Designing a minibinder against the sensor histidine kinase TodS

The binder covers two neighboring surfaces of TodS, a sensor histidine kinase from Gimesia. One is a largely nonpolar patch where two helices meet a loop. The other is the C-terminal stretch, with exposed aromatic and aliphatic side chains and an acidic tail. No binding has been measured, and every structure and outcome here is a computational prediction.

Target sequence: MKEQIQAASTDLLEPTSRTTILCVDDDPDITCAIQKILSNYDVDVISDCCGRLGTWDVYKKKPDLIITDLRMPDGDGQHLLEEVKVNAQTSHIPVIVLTGQRDAHLPGRLRHLGAAGFLQKPVHYTSLLAEIRRFVSLTSLDWATANKNGLVYKQTEIQTFLEYEDE

Starting binder, 77 residues: SVPNFDAFFNSIERAMDQFSPAEQRRLHRKLIRELRRQGFPDAAEALRQSDPNDIRGFLDSAREAYRAEVFAKAMAQ

Predicted starting complex, target first:
Amino acid sequence: MKEQIQAASTDLLEPTSRTTILCVDDDPDITCAIQKILSNYDVDVISDCCGRLGTWDVYKKKPDLIITDLRMPDGDGQHLLEEVKVNAQTSHIPVIVLTGQRDAHLPGRLRHLGAAGFLQKPVHYTSLLAEIRRFVSLTSLDWATANKNGLVYKQTEIQTFLEYEDE
Amino acid sequence: SVPNFDAFFNSIERAMDQFSPAEQRRLHRKLIRELRRQGFPDAAEALRQSDPNDIRGFLDSAREAYRAEVFAKAMAQ
Repeated sequence: MKEQIQAASTDLLEPTSRTTILCVDDDPDITCAIQKILSNYDVDVISDCCGRLGTWDVYKKKPDLIITDLRMPDGDGQHLLEEVKVNAQTSHIPVIVLTGQRDAHLPGRLRHLGAAGFLQKPVHYTSLLAEIRRFVSLTSLDWATANKNGLVYKQTEIQTFLEYEDE
Repeated sequence: SVPNFDAFFNSIERAMDQFSPAEQRRLHRKLIRELRRQGFPDAAEALRQSDPNDIRGFLDSAREAYRAEVFAKAMAQ
């Protein structure tokens, strides 16, 4: 999934950078699901499994948006949020916190630390997309890019599916 | 098999004018079976409840339910 998105070509005469979203969560099911939903849009998704790797990729990749969990084994998401907001080169990047922690005071504390958004797990995919859209555009992949990325089935493949007899 | 249902639904939708009404109803039945076989029972049930004579409608229902099911499985611990 990630390699297909990263294979999108750029125009060398008029280089355009795709919107980059960094997702930091130690649960690979979460990062894979977010990548899968976002693969329908013209964005690059970077996934990291801990706050330390996430912090490194913020500085190295300068994403347009960060989605992070709070509790991770190797550097928590609150530390990531604080590091991003204290550095003048990264403080403009919006951070959405997506967490399973249930604490009525948590959203206010995270807003005080500079979080741009907060979502409580479990979250429906449409709520996640709505929160992302507050900060970046989510444009559907055009057909040509989808085809290059192997996200298109040909008419013959659909006809084969129709004609296949399942036992 | 259908390894990427989002892509498959989108491709059918783009080509939907090329299917006869009988073929559209057959797509509906086969998509239900395939979603069940690949472990997406909620998406299969949403598709089953949709109108097999309304291809745009049943693809929309399947897509939304599939995406919700994928995401919900990831959110469950």

Binder helix 4 lies on the first patch, around target Ile30, Ile37, Val123 and Tyr125. Helices 1 and 2 meet the second, around target Tyr153, Ile158, Phe161 and Leu162. Every edit is to the binder, and each mutant is compared with the parent sequence, meaning the best design so far.

The interface of Phe8Tyr+Leu27Pro+Leu31Met is predicted to be far worse than that of the parent sequence. The model cannot place this mutant reliably. All three original side chains, in helices 1 and 2, rest on target Phe161. Proline may disrupt helix 2, and the tyrosine hydroxyl may suit this nonpolar cluster poorly, but the effects cannot be separated.

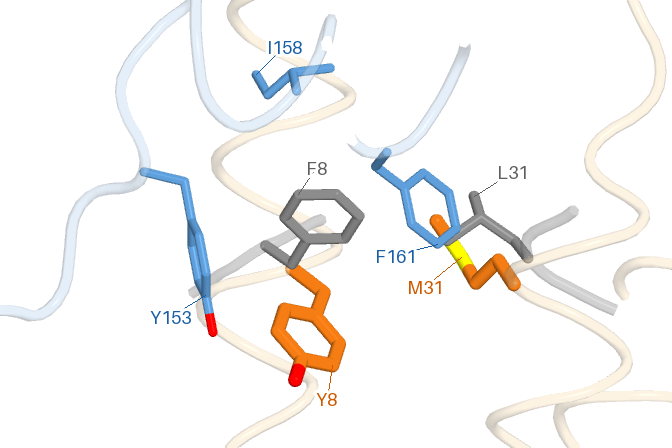
Phe8Tyr and Leu31Met, laid onto the earlier pose near target Tyr153, Ile158 and Phe161, with old side chains gray, new ones orange and target residues blue. In every panel, a dashed line is a polar contact in that particular model; a bond that most other predictions lack is treated as absent in the text.

Should the binder carry Gln18Leu+Phe19Trp+Met75Ile, its predicted affinity falls sharply. Leu18 makes no lasting contact, while the loop residue Trp19 keeps target Ile158 and Leu162 and adds Gln155. In helix 4, Ile75 holds target Ile30, Lys121 and Pro122 but loses Val123, and binder Phe71 leaves target Ile37. A shorter, branched side chain may fit less well than methionine, though the other edits could be responsible.

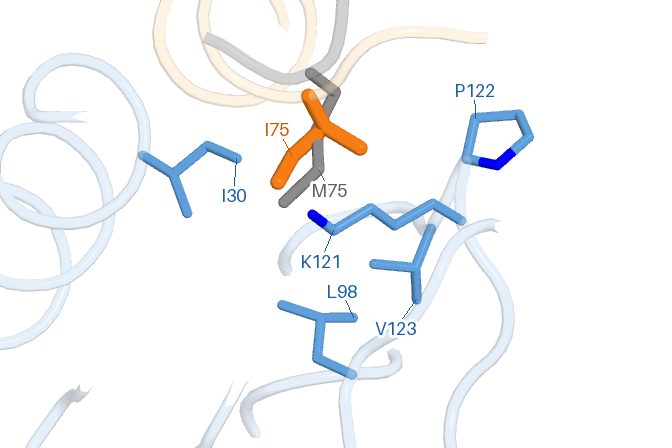
Met75Ile beside target Ile30, Leu98, Lys121, Pro122 and Val123.

Under Ala68Ser, modelled affinity holds about steady. This helix 4 residue stays against target His124 and Tyr125 and adds a hydrogen bond to His124, while two polar contacts elsewhere disappear. A small polar side chain seems tolerated without benefit, and the parent sequence keeps alanine.

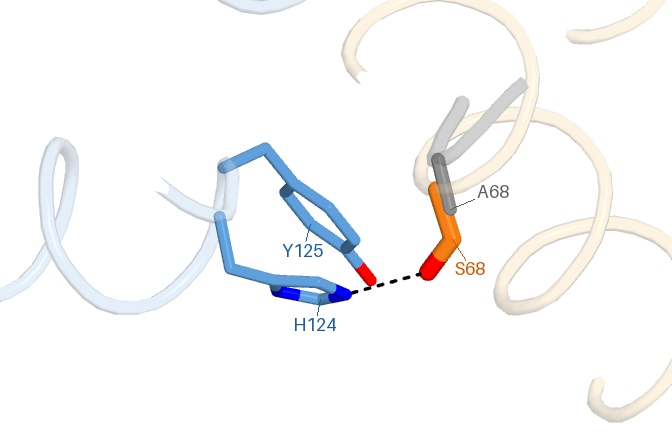
Ala68Ser beside target His124 and Tyr125.

With Ala7Phe+Phe40Tyr in place, predicted binding rises. In helix 1, Phe7 keeps target Leu151 and Tyr153 and also reaches Ser39. At binder loop position 40, where phenylalanine has no stable contact, the new hydroxyl hydrogen-bonds to target Lys36. Either gain could outweigh the contacts that the binder's N-terminus gives up with target Tyr153 and Phe161. Both edits enter the parent sequence.

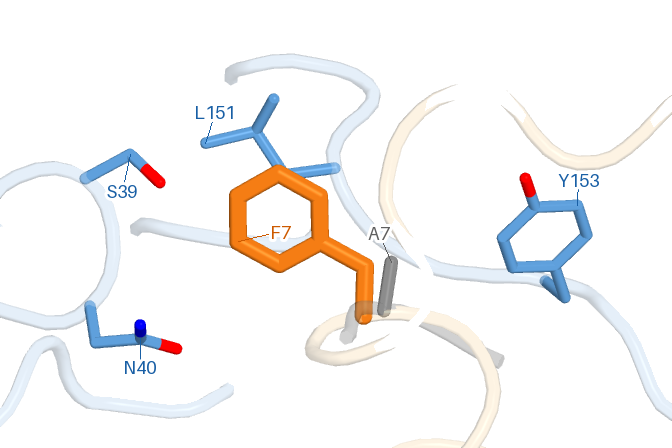
Ala7Phe among target Ser39, Asn40, Leu151 and Tyr153.

Gln18Asn+Arg26Asn+Ala74Gly is computed to destabilize the complex. Asn18 preserves the hydrogen bond to target Gln155. In helix 2, Asn26 still touches target Leu162 but loses arginine's hydrogen bond to that backbone and its salt bridge to Glu165. Gly74 only grazes target Asp29 and Ile30, where alanine sits firmly. The lost charge and the lost methyl group are both plausible costs, as is glycine's tendency to loosen a helix.

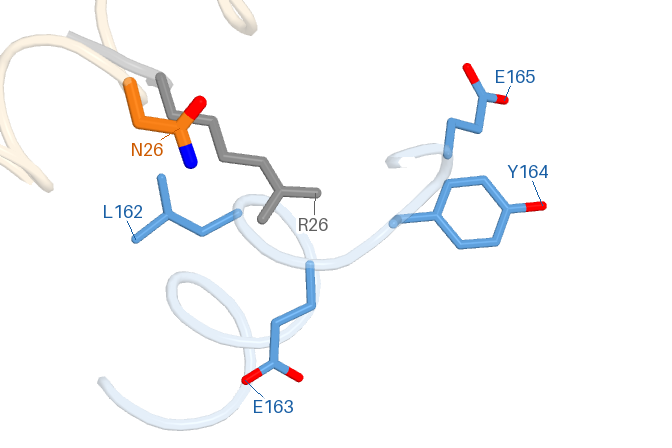
Arg26Asn beside target Leu162, Glu163, Tyr164 and Glu165.

The mutant with Phe7Leu+Ser11Glu+Ile12Val is predicted to be a much weaker binder than the parent sequence. All three edits lie in helix 1. Leu7 loses target Leu151, and Val12 retains Ile158. Glu11 touches target Val152 and Tyr153 but lacks serine's hydrogen bond to the Tyr153 backbone. A longer, charged side chain may be a poor substitute so close to the target's main chain, although it is not tested alone.

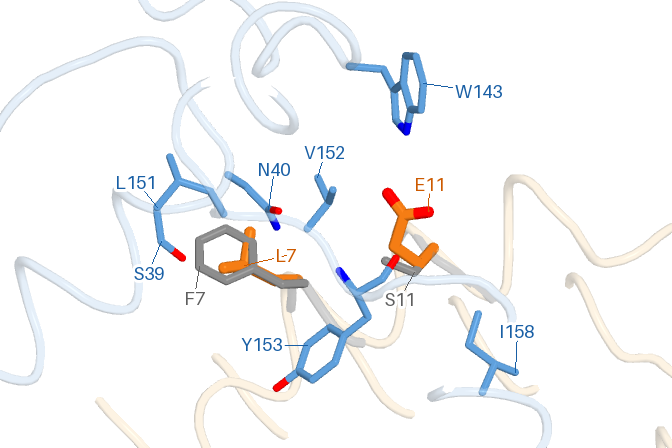
Phe7Leu and Ser11Glu near target Ser39, Asn40, Leu151, Val152, Tyr153 and Ile158.

For Phe71Leu, the modelled interface is better than that of the parent sequence. Phenylalanine in helix 4 touches target Ala33, Ile34, Ile37, Val123, Tyr125 and Leu128, whereas leucine keeps only Val123 and Tyr125. Nearby, binder Val70 gains target Lys36 and binder Met75 gains target Leu98. Lost contacts hardly explain an improvement, but the smaller side chain may let the helix settle more comfortably. Leu71 is carried forward.

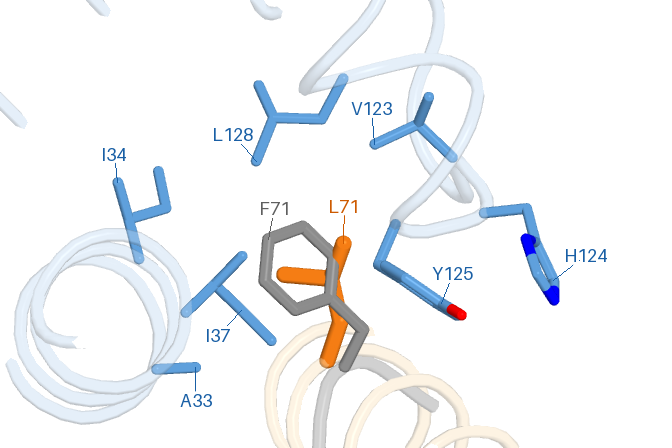
Phe71Leu among target Ala33, Ile34, Ile37, Val123, Tyr125 and Leu128.

If the binder carries Arg14Tyr+Lys30Asp, its affinity is expected to drop steeply. No dependable pose emerges. In the parent sequence, Arg14 of helix 1 rests on target Trp143, while Lys30 of helix 2 lies across target Phe161 and Leu162 and hydrogen-bonds to the Tyr164 backbone. Aspartate is too short to copy this and would bring negative charge toward the acidic tail, making it a reasonable but unproven suspect.

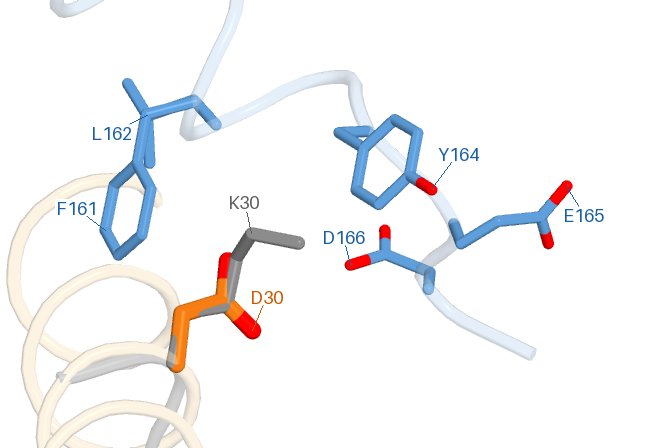
Lys30Asp, laid onto the earlier pose near target Phe161, Leu162, Tyr164, Glu165 and Asp166.

Under Lys30Leu+Arg67Ser, predicted affinity goes far down. Again the model finds no trustworthy placement. Leucine is nonpolar but lacks lysine's charged, hydrogen-bonding tip, and serine in helix 4 is probably too short to replace arginine against target Tyr125. Both mutants lacking Lys30 lose their pose, which suggests that the lysine matters, though each has a second edit.

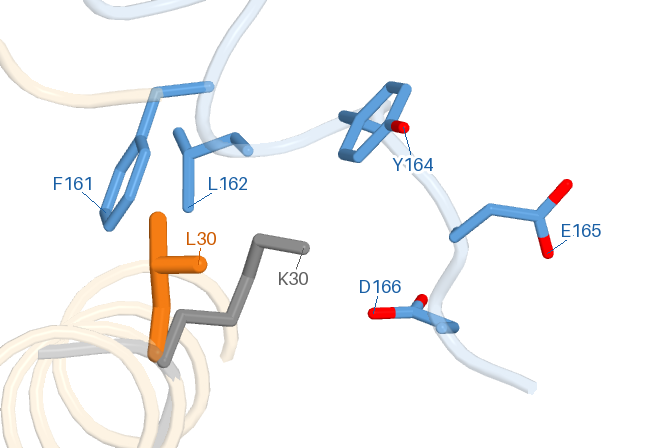
Lys30Leu, laid onto the earlier pose near target Phe161, Leu162, Tyr164, Glu165 and Asp166.

With Met75Gln in place, computed binding stays roughly level. Glutamine keeps target Ile30, Pro122 and Val123, loses Leu98 and Lys121, and hydrogen-bonds to the Val123 backbone. That bond may offset the lost packing, so a long, flexible side chain here apparently can be polar. The parent sequence retains methionine.

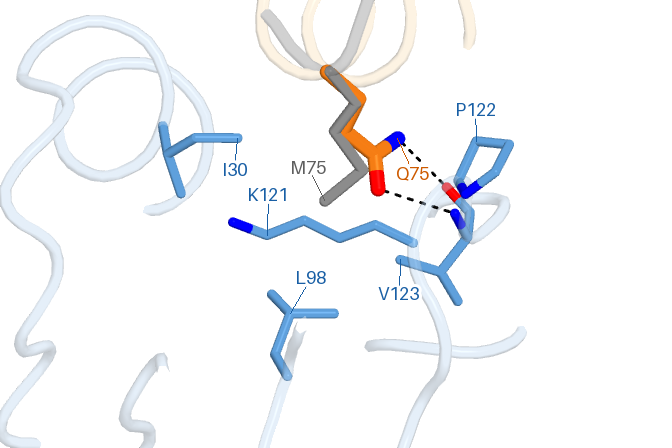
Met75Gln beside target Ile30, Leu98, Lys121, Pro122 and Val123.

Phe7Ala+Arg67Asp is predicted to destabilize the complex greatly. Ala7 touches target Leu151, Val152 and Tyr153 but not Ser39, and binder Asn4 and Asp6 lose their hydrogen bonds to target Ser39 and Asn40. Asp67 trades packing on target Tyr125 for a salt bridge to Lys36. The new charge pair does not rescue the mutant, perhaps because the aromatic ring is left uncovered.

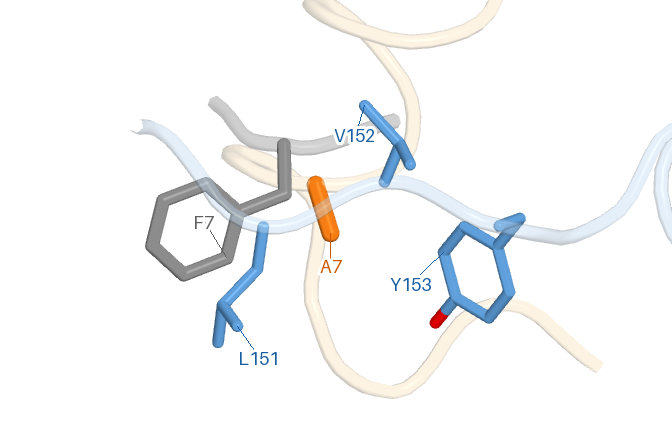
Phe7Ala beside target Leu151, Val152 and Tyr153, with the old binder laid onto the new pose.

The mutant with Arg26Phe+Arg67Trp is modelled as a far weaker binder than the parent sequence. Phe26 keeps target Leu162, and Trp67 adds target Lys36 and Ile37 to Tyr125. The bonds from binder Asn4 and Asp6 to target Ser39 and Asn40 are again absent. The contacts give no clear explanation. Tryptophan may be too bulky, or removing two positive charges may be costly against an acidic target.

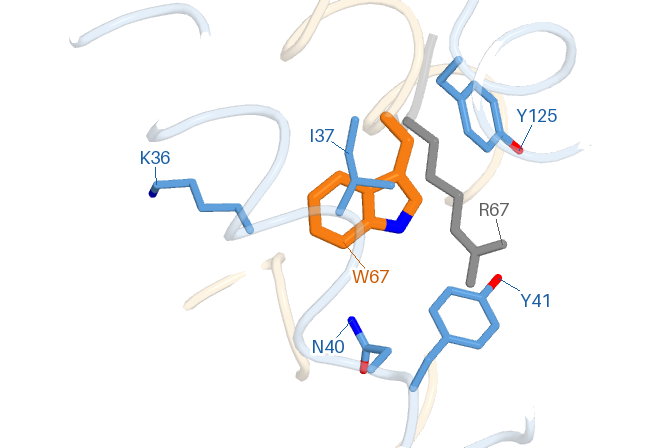
Arg67Trp among target Lys36, Ile37, Asn40, Tyr41 and Tyr125.

The interface of Phe7Ala+Arg14Tyr+Arg67Met is predicted to be better than that of the parent sequence. Where Arg14 touches only target Trp143, tyrosine lies against Leu141, Asp142, Trp143, Ala146 and Val152 and hydrogen-bonds to the Leu141 backbone. Met67 covers target Ile37 as well as Tyr125, which suits a flexible nonpolar chain. Ala7 keeps target Leu151 and Tyr153, and binder Val2 and Pro3 now engage Tyr153.

All three edits enter the parent sequence, and none can be credited alone. Their success does suggest that Asp30 and Asp67, rather than Tyr14 and Ala7, were the main liabilities in the earlier pairs. The bonds from binder Asn4 and Asp6 to target Ser39 and Asn40 vanish here too, so they seem dispensable.

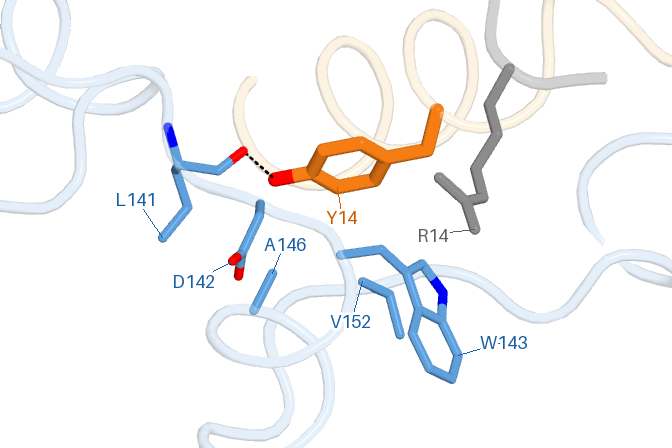
Arg14Tyr among target Leu141, Asp142, Trp143, Ala146 and Val152.

Should the binder carry Tyr14Leu+Glu64Leu, its computed affinity falls a long way. Leu14 retains only target Trp143, giving up the rest of the pocket and the backbone hydrogen bond. In helix 4, Leu64 leans on target Tyr125, which glutamate scarcely reaches. Losing tyrosine's ring and hydroxyl is the likelier cause, though Leu64 may contribute.

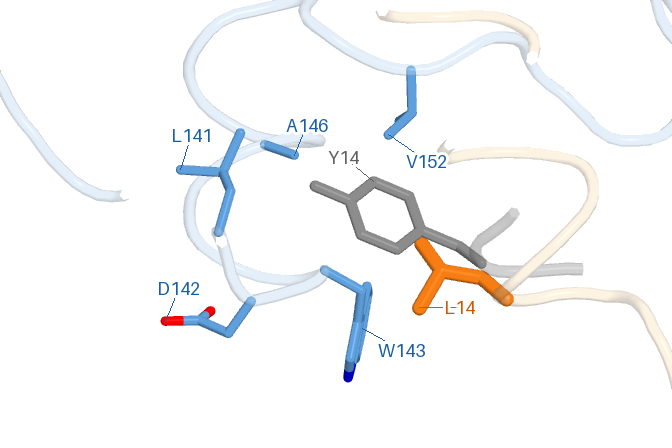
Tyr14Leu among target Leu141, Asp142, Trp143, Ala146 and Val152.

Under Ala15Leu+Ala68Phe, predicted affinity goes down markedly. Leu15 in helix 1 makes firmer contact with target Gln155, while Phe68 touches the same His124 and Tyr125 as alanine. Binder Asp6 loses its salt bridge to target Lys36, and Pro3 and Asn10 lose hydrogen bonds to the target backbone. Extra bulk at either site may shift the binder, consistent with the tolerance of small serine at position 68. Neither edit is kept.

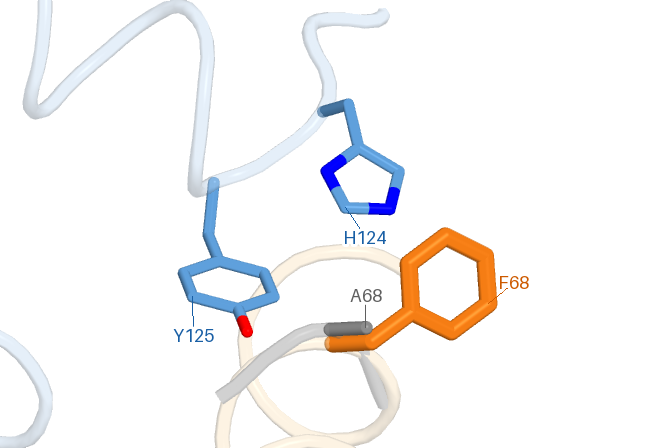
Ala68Phe beside target His124 and Tyr125.

The best design carries Arg14Tyr+Phe40Tyr+Arg67Met+Leu at position 71 (Phe71Leu), with position 7 back to alanine. It has a confidently modelled interface and is predicted to bind far better than the starting binder.

Final sequence: SVPNFDAFFNSIEYAMDQFSPAEQRRLHRKLIRELRRQGYPDAAEALRQSDPNDIRGFLDSAREAYMAEVLAKAMAQ

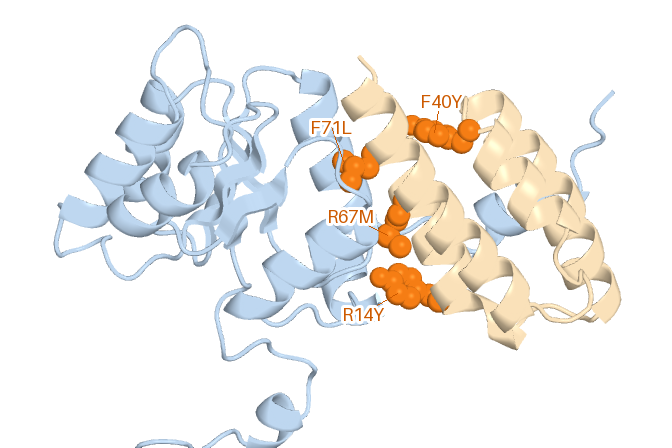
The final complex, with the target pale blue, the binder pale orange and side chains that differ from the start as orange spheres.

On the C-terminal surface, the predictions favor tyrosine at binder position 14, filling the pocket by target Trp143, and serine at 11, bonded to the target Tyr153 backbone. Binder Phe8, Phe19 and Leu27 supply nonpolar cover around target Phe161 and Leu162. Binder Arg26, Lys30, Arg33 and Arg37 present long, positive side chains to target Glu163 and Asp166. Position 7 accepts alanine or phenylalanine. Binder Tyr40 is retained, but its bond to target Lys36 does not appear in the final interface.

Along helix 4, the predictions favor moderate size: methionine at 67, alanine or serine at 68, leucine over phenylalanine at 71, alanine at 74, and methionine or glutamine at 75. They argue against proline in helix 2, removing that helix's positive charges, acidic residues at 11, 30 or 67, and large aromatics at 67 or 68, although these warnings all come from combined edits. Overall, fit appears to matter more to this target than added contacts.